Biochemist: The target is an archaeal nucleotidyltransferase domain-containing protein, with this sequence: MSRDKLHPPALEKFLHEVNKKYSERIDKVILFGSYARGDYTQESDIDLLVVWKGKLLEGWEDLENIAADILVEYGVVISLKIVSPEEYKAMIDLQMPFIQTLEREGVVFG

The starting binder is a nanobody, numbered sequentially along its chain: EVQLVESGGGVVQPGGSLRLSCVASRITQDLEWMAWYRQTPGNQRDWLATITNEQRAVYADSVKGRFTVSRDNAKNTVYLQMNSLRPEDTALYYCRDSDGFYWGQGTLVTVSS

Predicted structure:
């Protein structure tokens, strides 16, 4: 389909802020869970995996701060899993069910 | 949700060994994997090892051959056996699970001559 995809405003804002501030430290962002499947409700979290190239503690602090701002502005919880590229590769090498789920239903950004 | 408590840290000489434990205090979910990290002085928090509920394990290159992760599902506990310890292994050690978004307090390992 050549039609532009619509994304929830909260997700669009999160991705914009992350790309604006931290693009050099992001390998990829993967949407998963109910938002990726399209079966979310008003109470559903937006589930994201962030493959973070920077210092892991800074990733947790910085990205959680953006997620907190989104919660205040949009009332939507962004649930983050933050892993290093080495950790992400290890998960792939183990063929973890989580990775298989990401491959089946995940939406990759960046 | 699951609270993870790290323990077993201490002071050891270079070449020594320690066994760390991480106990999940809730048992309401199947933890697909658990992982170990450490934070050295200077604030880098680095991934070390991951083990699945099926006992398959992978390691960061920095600890491969010296550290072994293992898991006792009946006790809801993951272990990190650390051998041939070096001064650069001095750090706070943390565990994390597949569902967790929170870091615990960690357990301190000091390797000093």
């Amino acid at each position: 389909m050549s039609r532009d995809k619509l994304h929830p405003p909260a997700l669009e804002k999160f991705l914009h802020e992350v790309n604006k501030k931290y693009s050099e430290r992001i390998d990829k962002v993967i949407l998963f869970g109910s938002y990726a499947r399209g079966d979310y409700t008003q109470e559903s979290d937006i589930d994201l995996l962030v493959v973070w190239k920077g210092k892991l503690l800074e990733g947790w602090e910085d990205l959680e701060n953006i997620a907190a701002d989104i919660l205040v502005e949009y009332g939507v919880v962004i649930s983050l899993k933050i892993v290093s590229p080495e950790e992400y590769k290890a998960m792939i090498d183990l063929q973890m069910p989580f990775i298989q789920t990401l491959e089946r239903e995940g939406v990759v950004f960046g | 949700e699951v609270q993870l408590v790290e323990s077993g840290g201490g002071v050891v000489q270079p070449g020594g060994s320690l066994r760390l434990s991480c106990v999940a205090s809730r048992i309401t979910q199947d933890l697909e994997w658990m992982a170990w990290y450490r934070q050295t002085p200077g604030n880098q928090r680095d991934w070390l090892a991951t083990i699945t509920n099926e006992q398959r394990a992978v390691y960061a290159d920095s600890v491969k051959g010296r550290f072994t992760v293992s898991r006792d599902n009946a006790k809801n506990t993951v272990y990190l056996q650390m051998n041939s310890l070096r001064p650069e292994d001095t750090a706070l050690y943390y565990c994390r699970d597949s569902d967790g978004f929170y870091w615990g307090q960690g357990t301190l390992v000091t390797v000093s001559s």

Structural biologist: Every structure and binding effect we discuss is computed rather than measured.

Biochemist: Which way do the binder changes D30I and E32N, in CDR1, shift affinity?

Structural biologist: Sharply downward, by prediction. D30 has no lasting contact, but E32 lies against target P97 and hydrogen-bonds to the backbone of target F98. The mutant cannot be placed reliably. Asparagine may be too short for that bond, though either change could be responsible.

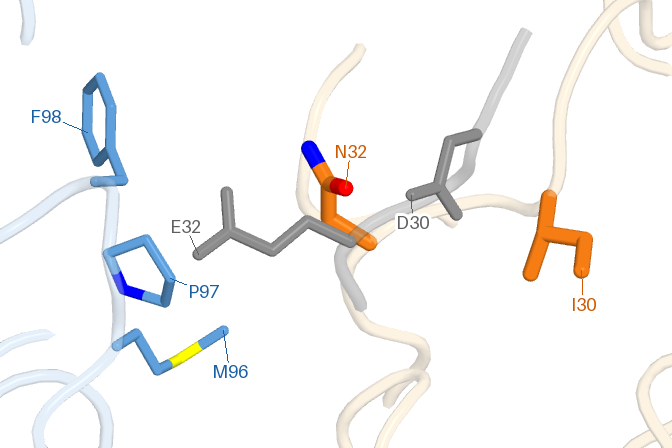
D30I and E32N near target M96, P97 and F98, with old side chains gray, new ones orange and target residues blue. Only one of the repeated predictions is pictured each time, with dashes for its possible hydrogen bonds; some don't hold up in repeat predictions, and the text doesn't count them.

Biochemist: Is T52G, in CDR2, a gain, a loss or neutral?

Structural biologist: A predicted gain. Threonine rests on target M96, which glycine only grazes. Binder W33 trades target M96 for V83, binder T50 gains a hydrogen bond to target E87, and binder E54 meets target P97. Removing the side chain may let its neighbours settle. This mutant becomes the parent, the design we compare against.

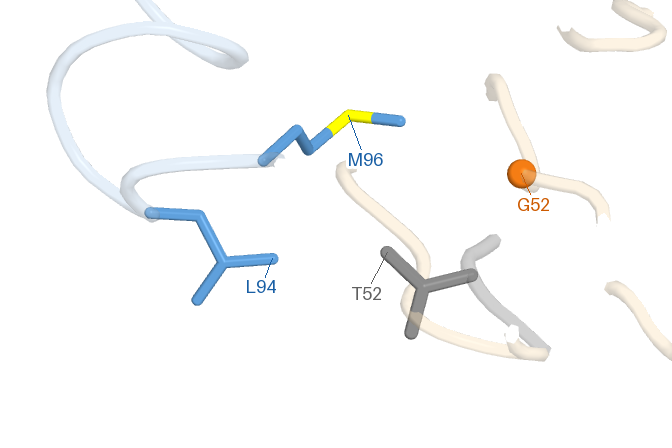
T52G beside target L94 and M96.

Biochemist: Does D99T, in CDR3, improve on that parent?

Structural biologist: No, predicted binding declines. Aspartate forms a salt bridge with target K81, while threonine finds no stable partner, and binder W33 loses target V83. The likely cost is giving up a charge pair with nothing to replace it.

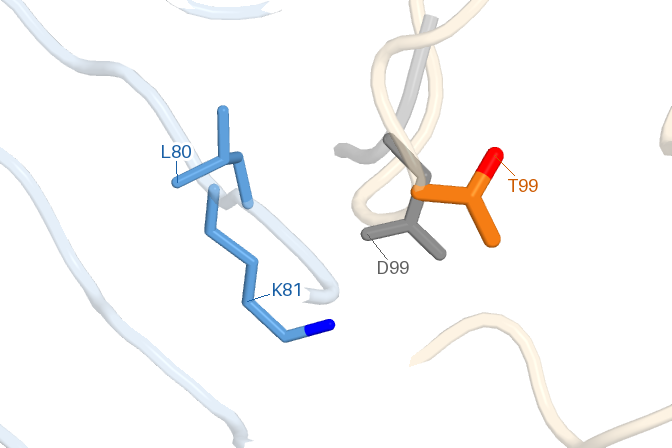
D99T beside target L80 and K81.

Biochemist: Is S98L, next door, favourable or unfavourable?

Structural biologist: Unfavourable in the model. Serine brushes target L80 and K81; leucine merely brushes target E87, and the binder shifts. Binder W33 exchanges target K81 and V83 for M96, and binder E32 stops packing against target F98. Leucine seems to disturb the fit without finding a snug site.

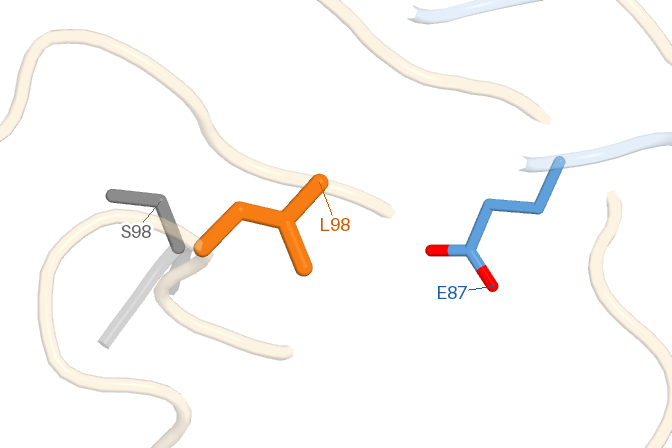
S98L near target E87, with the old binder overlaid on the new pose.

Biochemist: How do R56S in CDR2 and S98P in CDR3 affect the favourability of binding?

Structural biologist: It is predicted to go up. Arginine hydrogen-bonds to the backbone of target L94 and Q95, whereas serine only skims that region. Proline, however, packs against target K81 and may stiffen CDR3. I cannot divide the credit, but the parent now takes both changes.

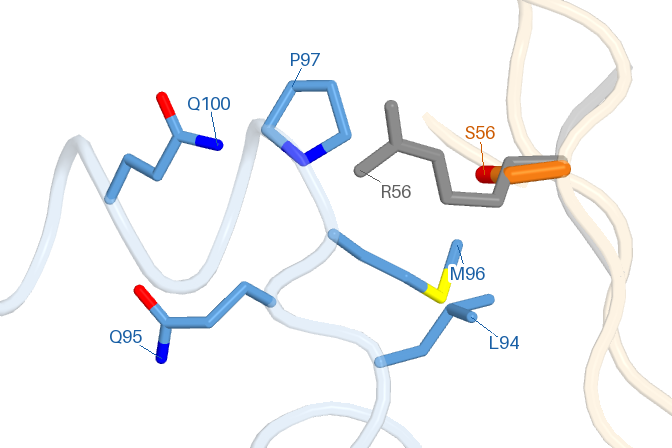
R56S near target L94, Q95, M96 and P97.

Biochemist: Gain, loss or no change from E54K with A57G, both in CDR2?

Structural biologist: A computed loss. Glutamate sits against target P97, which lysine hardly reaches. Alanine and glycine alike only graze target L94. The weaker contact, the reversed charge or a floppier loop could each contribute.

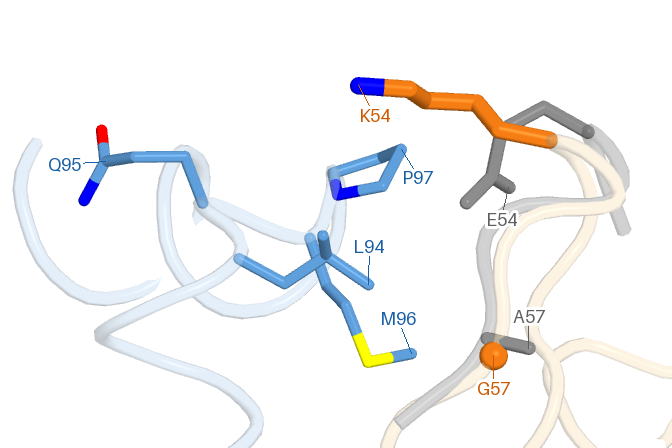
E54K and A57G near target L94, Q95, M96 and P97.

Biochemist: Where does G52W send affinity?

Structural biologist: Steeply downward, the prediction says. Glycine scarcely meets target M96, while tryptophan presses against target M91, M96 and F98, and binder E54 loses target P97. Since glycine also outdoes threonine here, I infer that this position needs to leave room, however inviting the hydrophobic surface looks.

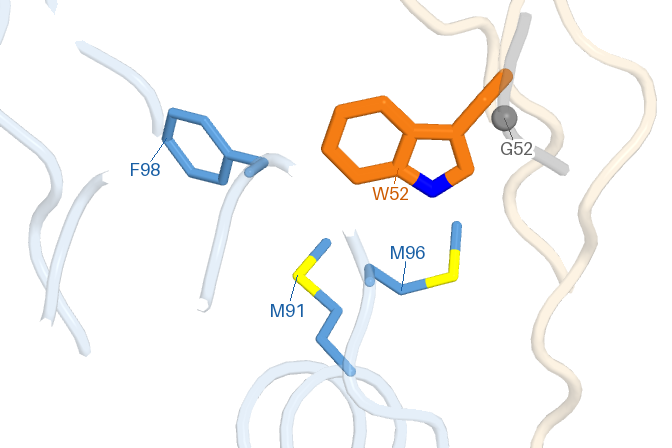
G52W beside target M91, M96 and F98.

Biochemist: How would you label R96Y, at the base of CDR3?

Structural biologist: A large predicted loss. Arginine lies against target W60; tyrosine instead hydrogen-bonds to the backbone of target I82, and binder P98 loses target K81. Arginine's long, charged side chain may suit the tryptophan ring better, though with other contacts gained, the size of the drop is hard to explain.

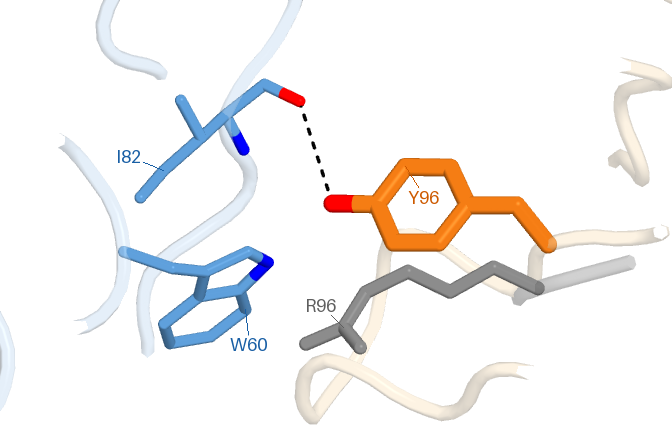
R96Y beside target W60 and I82.

Biochemist: Do T50K and A57L, in CDR2, improve binding?

Structural biologist: No, modelled binding declines severely, and no trustworthy pose emerges. In the parent, T50 hydrogen-bonds to target E87 and A57 just brushes target L94. Lysine might seem a natural partner for glutamate, but both replacements are larger, and either could crowd the interface.

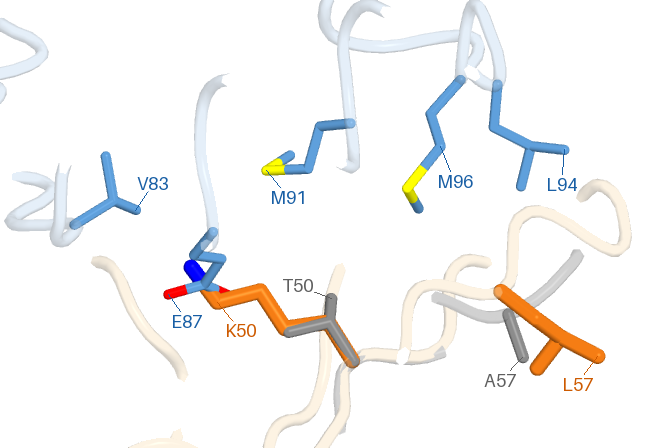
T50K and A57L near target E87, M91 and L94, overlaid on the parent's pose.

Biochemist: Are T50I and R96Q favourable together?

Structural biologist: They are predicted to be strongly unfavourable, again without a dependable pose. Isoleucine lacks the hydroxyl that binder T50 offers target E87, and glutamine removes the arginine resting on target W60. Either loss could matter.

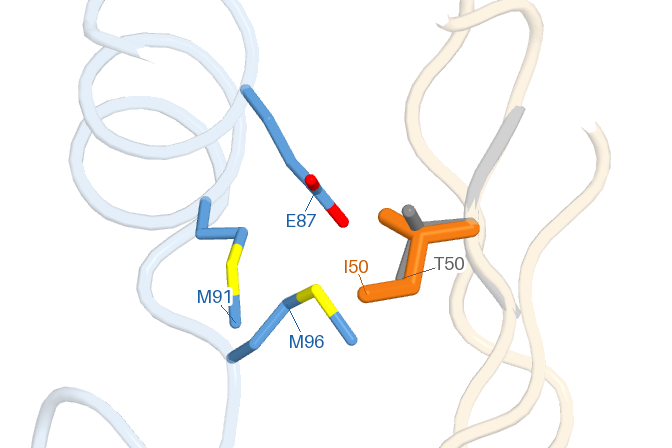
T50I near target E87, M91 and M96, overlaid on the parent's pose.

Biochemist: What does F101Y, in CDR3, do to the favourability of binding?

Structural biologist: It is essentially unaffected in the prediction. Both rings lie against target E64, and the added hydroxyl finds no new partner. The parent keeps phenylalanine.

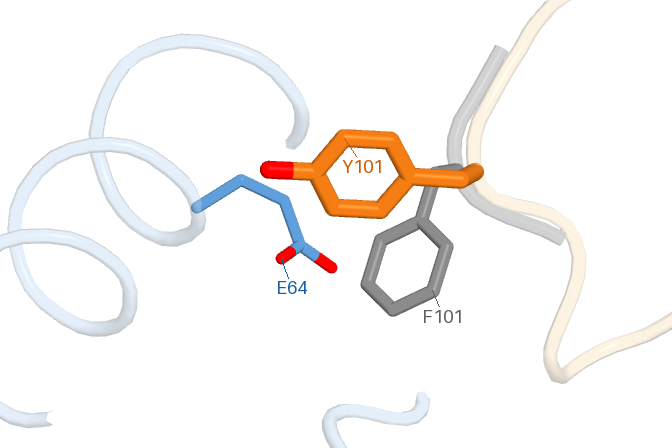
F101Y beside target E64.

Biochemist: Gain, loss or no change from P98L?

Structural biologist: A large computed loss. Proline packs against target K81, whereas leucine skims target L80 through V83 and E87 without settling. Binder E54 also loses target P97, and new hydrogen bonds elsewhere do not compensate. Leucine now trails both serine and proline, suggesting its shape fits poorly.

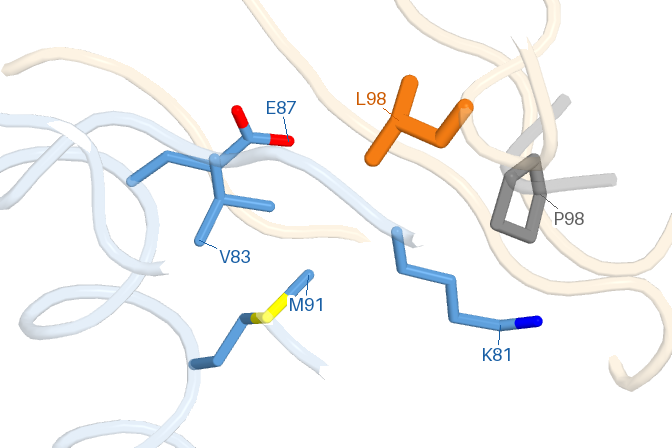
P98L near target K81, V83, E87 and M91.

Biochemist: Which way does affinity move with I51M in CDR2 plus P98W?

Structural biologist: Neither way; predicted affinity is about the same. Residue 51 barely reaches the target in either form. Tryptophan keeps proline's contact with target K81 and adds V83, M91, M96 and F98, but the binder shifts and its W33 loses target K81, M91 and F98. One ring seems to take over from the other, so bulk alone probably doesn't explain leucine's result. The parent stands.

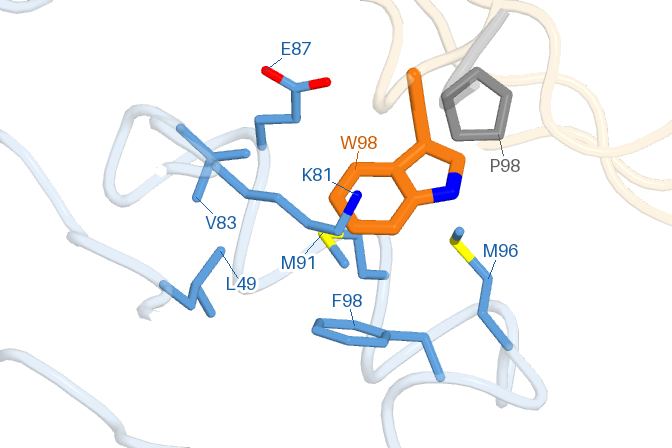
P98W near target K81, V83, M91, M96 and F98, with the old binder overlaid on the new pose.

Biochemist: Gain, loss or neutral for D99L with F101Q, both in CDR3?

Structural biologist: A predicted gain, with a shifted pose. Position 99 gives up its salt bridge, but leucine packs against target K81 and F98 while its backbone hydrogen-bonds to that lysine. Glutamine leaves phenylalanine's partner, target E64, for W60, K81 and I82, bonding to the I82 backbone. Binder E32 also gains a bond to the backbone of target F98. Unlike D99T, this pair supplies replacements for the charge pair, which may explain the difference. Both changes join the parent.

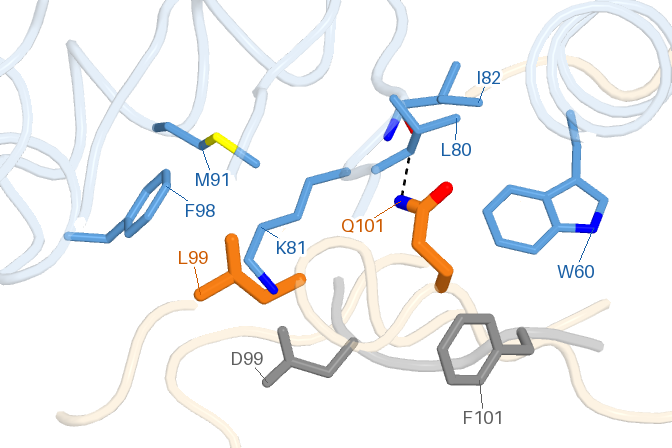
D99L and F101Q near target W60, K81, I82 and F98, with the old binder overlaid on the new pose.

Biochemist: Does W33F, in CDR1, bind better than this parent?

Structural biologist: Yes, predicted binding improves. Both rings contact target M91 and M96, but phenylalanine exchanges target F98 for L94 and I99. Binder N53 gains target M96, and binder L99 gains target M91. The smaller ring apparently nestles better in this hydrophobic patch, and it is carried forward.

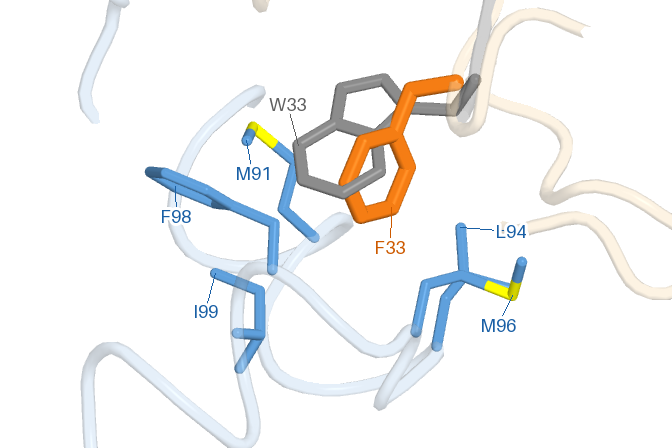
W33F among target M91, L94, M96, F98 and I99.

Biochemist: Is F33Y with T50A favourable or unfavourable?

Structural biologist: Unfavourable, as modelled. Tyrosine swaps target I99 for A90, and alanine only grazes target L94, where threonine packs. Binder N53 loses target M96 too. A hydroxyl may be unwelcome in the nonpolar patch, or alanine may leave a gap; the pair doesn't tell us which.

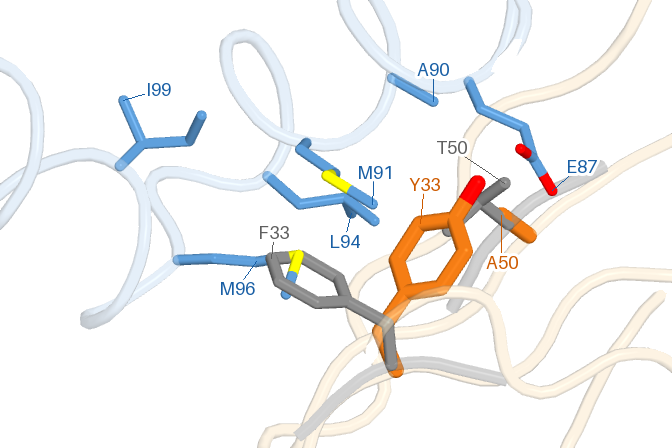
F33Y and T50A near target A90, M91, L94, M96 and I99.

Biochemist: How do E32T and F33W affect the favourability of binding?

Structural biologist: It goes down in the prediction. Threonine loses glutamate's packing on target P97 and F98, along with the backbone hydrogen bond. Tryptophan touches target M96 and P97 but gives up M91, L94 and I99. We already know the model prefers phenylalanine, so the separate cost of E32T is uncertain.

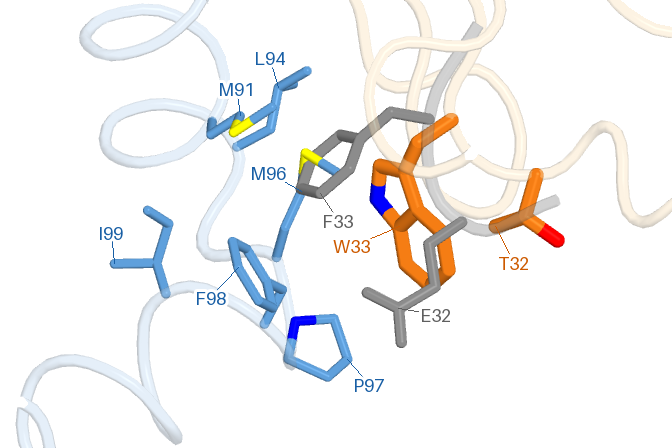
E32T and F33W near target M91, L94, M96, P97, F98 and I99.

Biochemist: Which design is best overall?

Structural biologist: The one carrying W33F, T52G, R56S, S98P, D99L and F101Q. It is predicted to bind far better than the start, with a confidently modelled interface: EVQLVESGGGVVQPGGSLRLSCVASRITQDLEFMAWYRQTPGNQRDWLATIGNEQSAVYADSVKGRFTVSRDNAKNTVYLQMNSLRPEDTALYYCRDPLGQYWGQGTLVTVSS

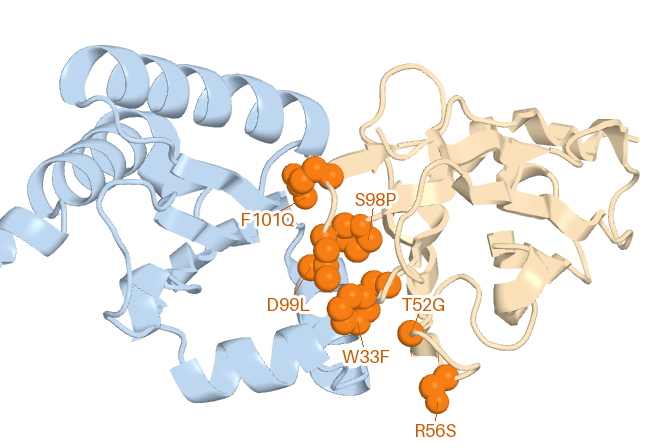
The final complex, with the target pale blue, the binder pale orange and side chains that differ from the start as orange spheres.

Biochemist: So what does this target want from a binder?

Structural biologist: The predictions favour a compact aromatic at binder position 33 for target M91, L94, M96 and I99, with glycine leaving room at 52. In CDR3 they favour proline at 98, and leucine at 99 paired with glutamine at 101, which hydrogen-bond to target K81 and the I82 backbone respectively. They support keeping binder R96, which ends up salt-bridged to target E87.

Binder E32, reaching the backbone of target F98, and the small T50, against target L94, also look worth keeping, though neither is changed alone. The untested framework residues Y37, R45, W47 and W103 cover target L56, L57 and the helix around E87.

The predictions argue against bulk at binder position 52, leucine at 98, tyrosine at 96, and removing the charge at 99 without supplying new contacts. Large hydrophobic side chains can touch more of this target without improving predicted binding.